# Reshaping a nanobody against a rhodanese-related sulfurtransferase

The starting design is a nanobody with this sequence: EVQLVESGGGLVQPGGSLRLSCAASGFTFRLSPMGWFRQAPGQEREFVAAIRWDGSRTDYSDSAEGRFTISRDNAKNTVYLQMNSLKPEDTGVYFCARRVIKFEEPPRVVWGQGTQVTVSS

Its target is a rhodanese-related sulfurtransferase: MDGEISPSEVESLLETAEAPRIVDIRSPAAFRRGHIPGSENIPFDELPQRVESLAEADRIVTVCPHGQASVQAARLIGSYEGTDTARVESMHGGLTEWDGEFDTETTDATEGPDAPF

This is the structural model for those sequences.
């Protein structure tokens, strides 16, 4: 599939050694509340300034809630000459169709440590 | 179906050690945060320890810090609790726990059935 990848394919890749770099384009607050394990948060508004950090990646998957804005994020990453050899895909359907595991970020004890319950 | 099966509990003297195991199935264990809780008779279930999916972070209750160690073996789908320097206050049922986090849903917990730990002379 050129340009898009299904949530089930992403989940399968995460279960192997060939995991892509997953770029979550949501706000930091949304990311902290839950995200795909191992994904990194680059909000869409910051992506033009931060795309250079992805230059070494072989495979990049962009994600958002519904799989629409992440298409535009994938196009932006693919247009950057430092990532023009990477396989850049948007996760179709977005996080609303993600049935895999989810992670959250914790803060230190002064902000309520993240006990898993 | 998700299953969490605890083992390794028993009767031990104060100052002794026990190693609890939790065998997990029915989910992607290596990507899931796992934890241990305990419940003494007449008390609410309380947090003991937690470990991040990749093992990069562990958290302990004040009573467990320095005495208990949580670890995981993703090849065996198993999480462990090594309990050293046990005290009578550690007596209770110990539960393996998986925190389930889904997009735009409240977090929930899946519990094992528990294993009894009794520390008594």
């Amino acid at each position: 599939m050129d340009g898009e990848i299904s949530p089930s394919e992403v989940e399968s890749l995460l279960e192997t050694a060939e995991a892509p770099r997953i770029v979550d384009i949501r706000s930091p607050a949304a990311f902290r509340r839950g995200h795909i394990p191992g994904s990194e948060n680059i909000p869409f508004d910051e992506l033009p300034q931060r795309v250079e950090s992805l230059a070494e990646a072989d495979r990049i998957v962009t994600v958002c809630p519904h799989g629409q804005a992440s298409v535009q994020a994938a196009r932006l990453i693919g247009s950057y000459e430092g990532t023009d050899t990477a396989r850049v895909e948007s996760m179709h359907g977005g996080l609303t169709e993600w049935d895999g595991e989810f992670d959250t970020e914790t803060t230190d004890a002064t902000e309520g440590p993240d006990a898993p319950f | 179906e998700v299953q969490l099966v605890e083992s390794g509990g028993g009767l031990v003297q104060p100052g002794g050690s026990l190693r609890l195991s939790c065998a997990a199935s029915g989910f992607t264990f290596r990507l899931s945060p796992m934890g241990w809780f305990r419940q003494a008779p007449g008390q609410e279930r309380e947090f003991v320890a937690a470990i991040r999916w990749d093992g990069s972070r562990t958290d302990y209750s004040d009573s467990a810090e320095g005495r208990f160690t949580i670890s995981r073996d993703n090849a065996k789908n198993t999480v462990y609790l090594q309990m050293n320097s046990l005290k009578p206050e550690d007596t209770g049922v110990y539960f393996c726990a998986r925190r389930v986090i889904k997009f735009e849903e409240p977090p929930r917990v899946v519990w094992g059935q528990g294993t009894q730990v009794t520390v008594s002379s």

Numbering runs sequentially along each chain, without an antibody scheme. The nanobody sits mostly against target loops. Its CDR1 loop reaches target Glu15 and Glu101, CDR2 meets target Pro37 and Asp103, and CDR3 covers the area around target Phe102. CDR3 and framework residues also hold the target's tail, which ends at Phe117.

All structures and outcomes are computed, with no experimental confirmation. Each candidate is compared with its parent, the best design so far, and its replacements carry forward only if it does better. Residues belong to the binder unless assigned to the target.

## Trp53→Lys + Arg98→Lys

What do two lysines do here?

Result: The candidate is predicted to bind worse. Trp53 lies against target Pro37, Gly38 and Asp103, hydrogen-bonding to the last, whereas Lys53 only grazes this patch. Arg52 also loses its salt bridge to target Asp103. Lys98 still pairs with target Glu101, suggesting that the cost lies at position 53.

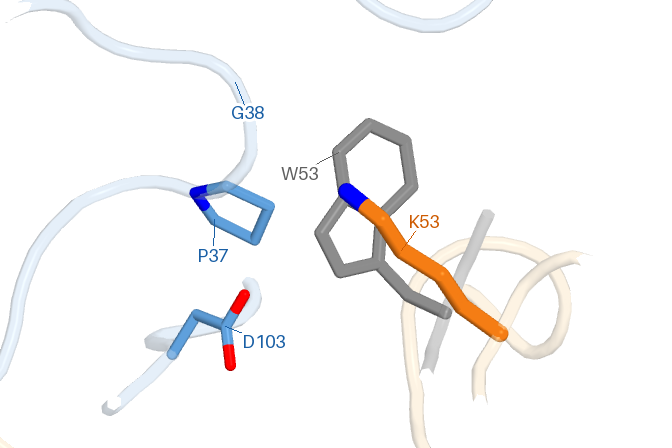
Trp53→Lys, old side chain gray and new orange, with target Pro37, Gly38 and Asp103 in blue. These views use one predicted model apiece and draw its polar contacts as dashes; the text counts only contacts that most of the models share.

## Phe27→Leu + Asp59→Gly

How do these smaller residues fare?

Result: The modelled interface deteriorates sharply, and the nanobody cannot be placed reliably. Phe27 only brushes target Glu101 in the parent and Asp59 has no consistent target partner, so the contacts leave this unexplained.

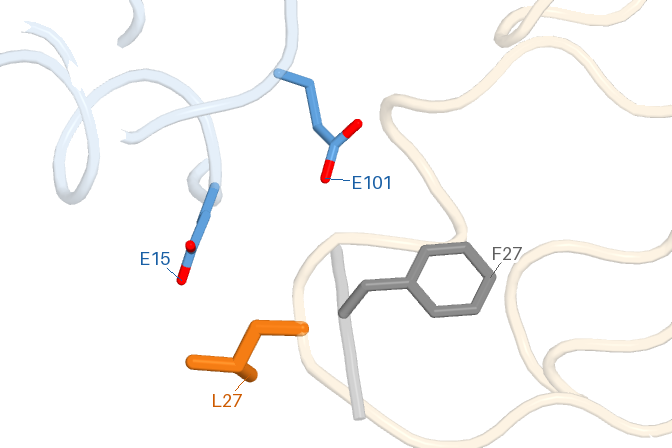
Phe27→Leu, overlaid on the parent's pose, with target Glu15 and Glu101.

## Thr28→Ser + Pro33→Ala

What follows from trimming CDR1 side chains?

Result: Predicted binding is better, and this candidate becomes the parent. Ser28 keeps the hydrogen bond to target Glu15. Pro33 only skims target Phe102, while Ala33 rests against target Phe117. That nonpolar contact may help, although Val109 loses its own contact with the same ring.

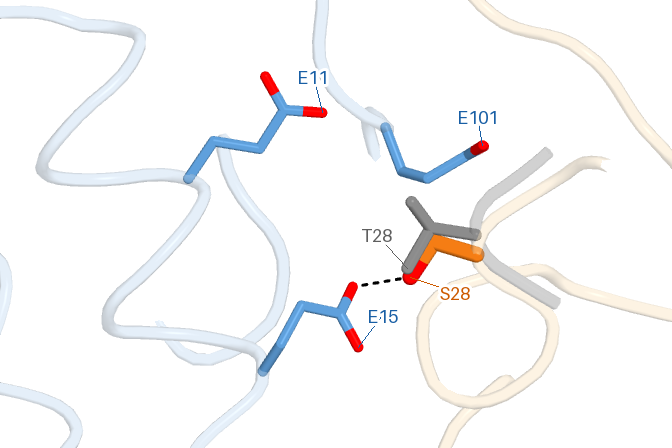
Thr28→Ser beside target Glu11, Glu15 and Glu101.

## Arg98→Ile + Arg99→Phe

What if both arginines become hydrophobic?

Result: The candidate is predicted to bind far worse, with no dependable placement. In the parent, Arg98 and Arg99 form salt bridges with target Glu101 and Asp103, respectively. These acidic groups probably need partners that hydrocarbon side chains cannot supply.

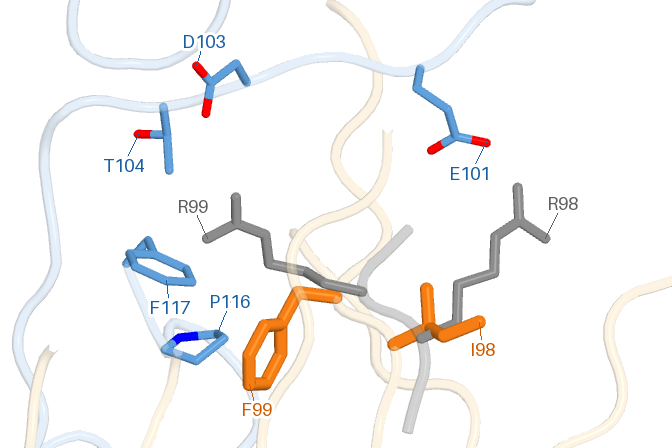
Arg98→Ile + Arg99→Phe near target Glu101, Asp103 and Phe117.

## Ser32→Glu + Arg57→Lys

How does this charged pair compare?

Result: The modelled interface deteriorates greatly and its geometry becomes uncertain. Ser32 hydrogen-bonds to target Glu101, which a glutamate would plausibly repel. Arg57 has only a glancing contact with target Thr107 to lose.

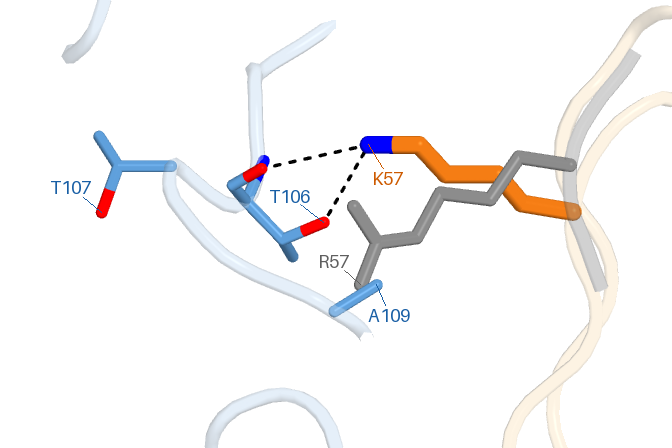
Arg57→Lys with target Thr106, Thr107 and Ala109.

## Ser32→Tyr + Arg99→Phe

What do two added rings change?

Result: Predicted binding is far worse, and no trustworthy pose emerges. Tyrosine may crowd the spot where Ser32 meets target Glu101. Phenylalanine cannot reproduce Arg99's salt bridge or its hydrogen bond to the backbone of target Phe117.

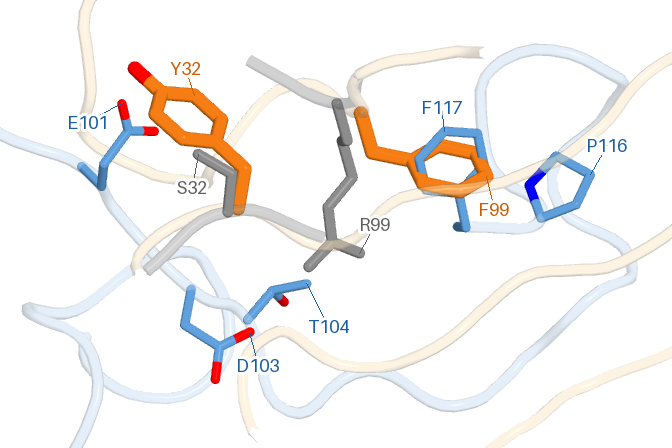
Ser32→Tyr + Arg99→Phe, overlaid on the parent's pose, near target Glu101, Asp103 and Phe117.

## Trp53→Lys + Ile101→Lys

Does extra positive charge suit these positions?

Result: The modelled interface deteriorates severely, leaving the placement unresolved. Trp53 covers the patch around target Pro37, and Ile101 lies against target Phe102 and Thr104. Flexible, charged lysines probably fit these surfaces poorly despite the acidic residues nearby.

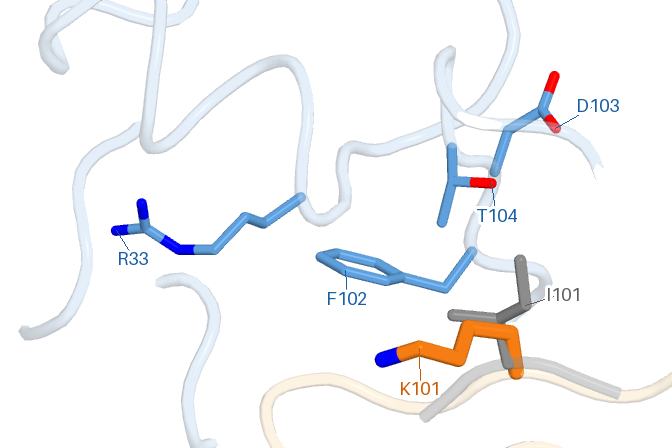
Ile101→Lys among target Arg33, Phe102, Asp103 and Thr104.

## Lys102→Asp + Phe103→Arg

What does rearranging CDR3's charges do?

Result: This candidate is predicted to bind much worse and has no reliable pose. Lys102 donates a hydrogen bond to the backbone of target Asp99, which an aspartate side chain cannot do. Phe103 nestles among target Pro65, Leu95, Thr96 and Phe102, a largely nonpolar patch unlikely to suit arginine.

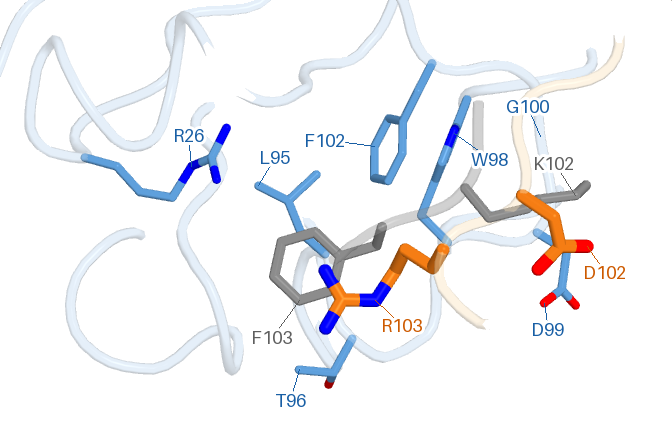
Lys102→Asp + Phe103→Arg with target Leu95, Thr96, Asp99 and Phe102.

## Ser28→Gly + Arg99→Phe

How do glycine and phenylalanine fare together?

Result: The modelled interface deteriorates and the nanobody shifts. Gly28 loses the hydrogen bond to target Glu15. Phe99 leans on target Pro116 but gives up arginine's polar bonds, while Phe37 and Ala97 lose target Phe117. The shifted pose makes new contacts that apparently do not compensate.

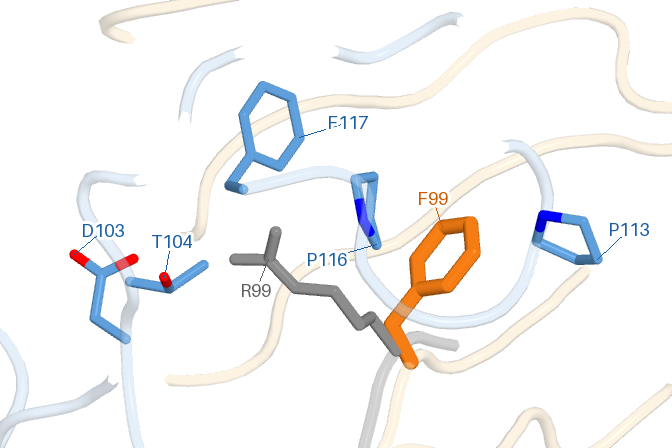
Arg99→Phe near target Asp103, Pro116 and Phe117.

## Ser32→Tyr + Arg52→Tyr

What happens with tyrosines in CDR1 and CDR2?

Result: Much worse binding is predicted, with the orientation in doubt. Removing Arg52's salt bridge to target Asp103 and adding bulk where Ser32 meets target Glu101 could both contribute.

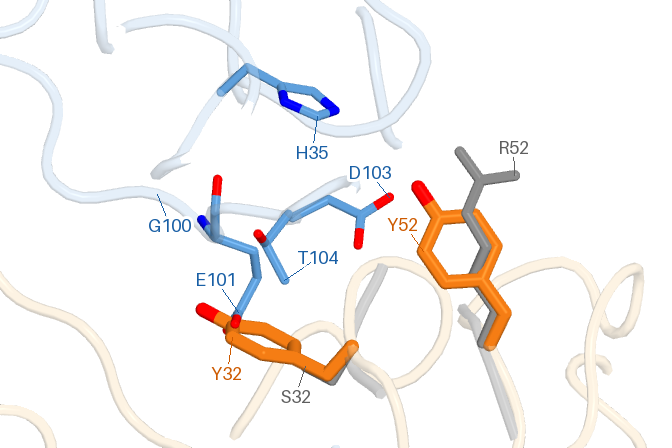
Ser32→Tyr + Arg52→Tyr, overlaid on the parent's pose, with target Glu101 and Asp103.

## Ser32→Ala + Ile101→Met

What comes of removing a hydroxyl and unbranching a side chain?

Result: The modelled interface improves, and both replacements carry forward. Ala32 sits against target Glu101 without serine's hydrogen bond, so that bond appears dispensable. Met101 keeps isoleucine's contacts with target Phe102 and Thr104, and Val109 regains target Phe117. Neither replacement can be credited alone.

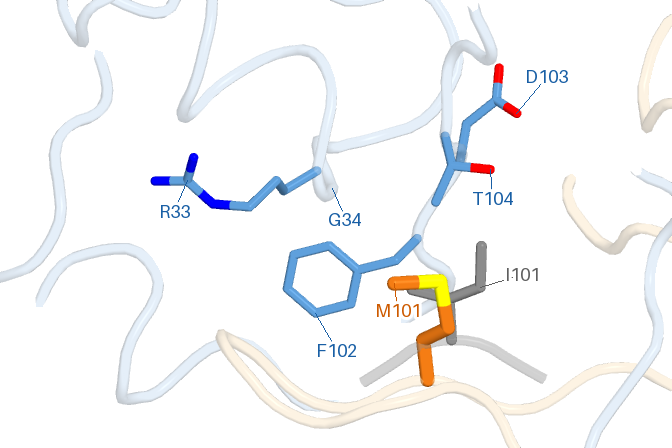
Ile101→Met beside target Phe102, Asp103 and Thr104.

## Ala32→Asn + Val109→Ile

How does modest extra bulk affect the fit?

Result: The candidate is predicted to bind far worse. Asn32 still meets target Glu101, Ile109 still meets target Phe117, and Lys102 even gains a hydrogen bond to the target backbone. The contacts do not explain the drop.

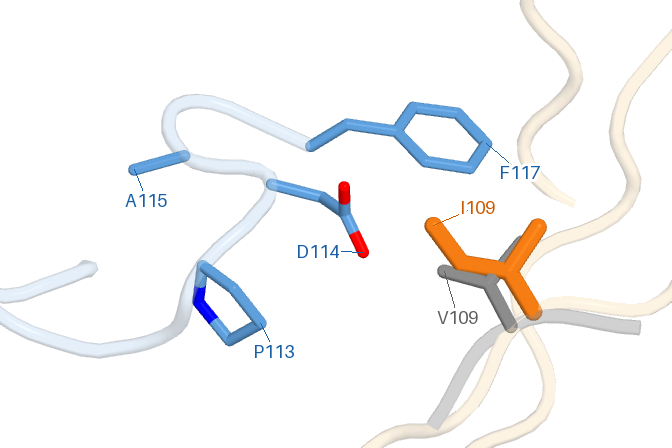
Val109→Ile with target Pro113, Asp114, Ala115 and Phe117.

## Phe103→Leu + Val109→Tyr

What if CDR3 loses one ring and gains another?

Result: Better binding is predicted, making this the new parent. Leu103 occupies phenylalanine's nonpolar patch. Where valine reaches only target Phe117, Tyr109 spans target Ala115, Pro116 and Phe117 and hydrogen-bonds to the last one's backbone. Glu104 also gains a salt bridge to target Arg33. A fuller grip on the tail plausibly helps, though the replacements are not tested separately.

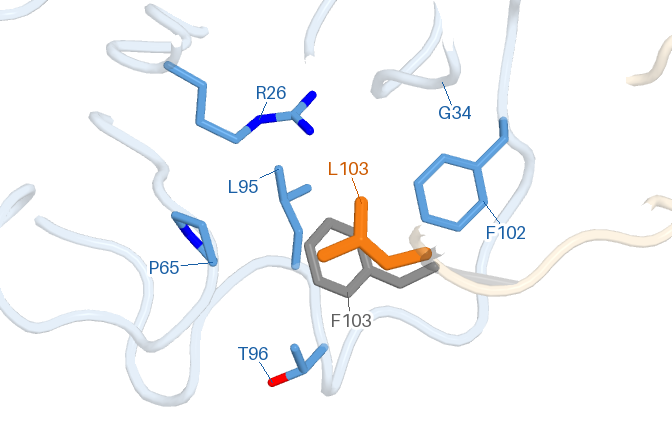
Phe103→Leu among target Pro65, Leu95, Thr96 and Phe102.

## Ala32→Ser + Tyr109→Val

What does restoring two starting residues do?

Result: The modelled interface deteriorates markedly. Ser32 recovers its hydrogen bond to target Glu101, but Val109 touches only target Phe117, without the backbone bond. Leu103 loses target Pro65 and Glu104 loses its salt bridge, so tyrosine may help position the wider loop.

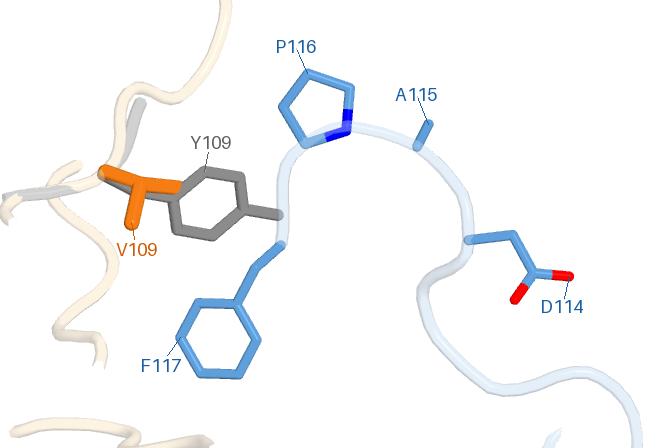
Tyr109→Val beside target Ala115, Pro116 and Phe117.

## Ala97→Arg + Glu104→Trp

How do two larger CDR3 residues fare?

Result: Predicted binding is far worse, and the pose moves. Arg97 hydrogen-bonds to the backbone of target Phe117, a residue alanine only brushes, but Phe37 and Phe47 lose their hold on it. Trp104 trades the salt bridge with target Arg33 for contact with target Pro65 and His66. The new contacts seem to displace better ones.

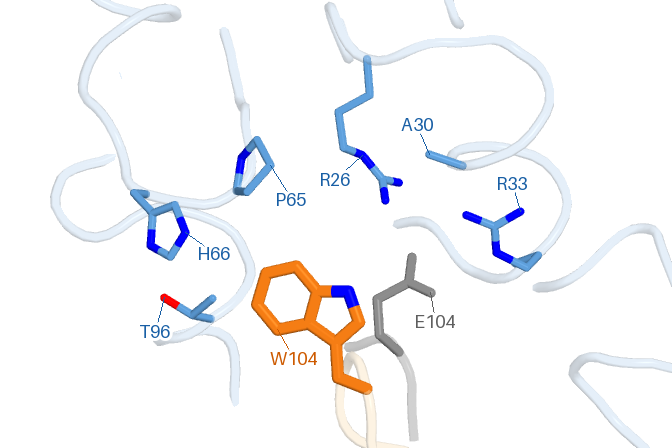
Glu104→Trp near target Arg33, Pro65 and His66.

## Arg52→Tyr + Tyr109→Ile

What if CDR2 gains a tyrosine while CDR3 loses one?

Result: The modelled interface deteriorates steeply. Tyr52 touches target Pro116 instead of pairing with target Asp103. Ile109 retains only side-chain contact with target Phe117, and Arg30 loses its hydrogen bond to the backbone of target Leu14. The lost charge pair and reduced tail coverage probably both matter.

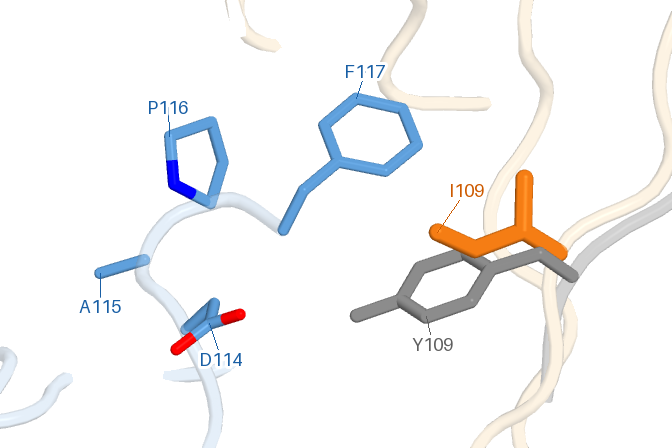
Tyr109→Ile with target Ala115, Pro116 and Phe117.

## The final design and what this target wants

The best design combines Thr28→Ser + Ser32→Ala + Pro33→Ala + Ile101→Met + Phe103→Leu + Val109→Tyr. Its interface is modelled confidently, and it is predicted to bind far better than the start.

Final sequence: EVQLVESGGGLVQPGGSLRLSCAASGFSFRLAAMGWFRQAPGQEREFVAAIRWDGSRTDYSDSAEGRFTISRDNAKNTVYLQMNSLKPEDTGVYFCARRVMKLEEPPRYVWGQGTQVTVSS

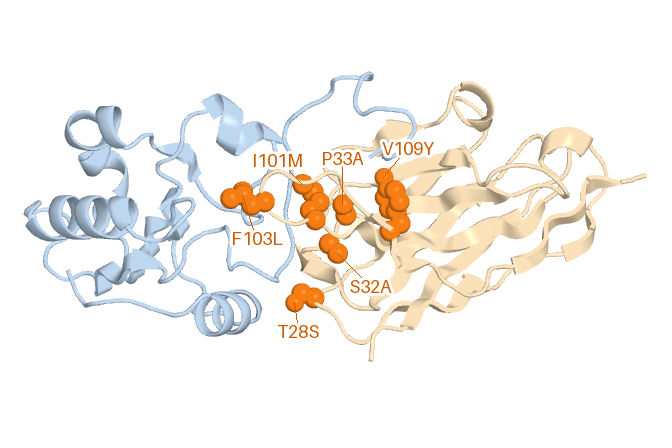
The final complex, target pale blue and binder pale orange, with side chains that differ from the start as orange spheres.

Because replacements come in pairs, individual preferences are inferences. The predictions favor arginines at 52 and 98 facing target Asp103 and Glu101, Arg99 hydrogen-bonding nearby, and Glu104 opposite target Arg33. They favor aromatic coverage of the target's tail by Phe37, Phe47 and Tyr109, supported by a small Ala33.

Elsewhere, they favor Trp53's broad ring over target Pro37, hydrophobic residues at 101 and 103 around target Phe102, a small side chain at 32, and a hydroxyl at 28 for target Glu15. They argue against enlarging position 32, putting positive charge at 53, 101 or 103, replacing the central arginines with uncharged residues, and exchanging Tyr109 for a smaller aliphatic side chain.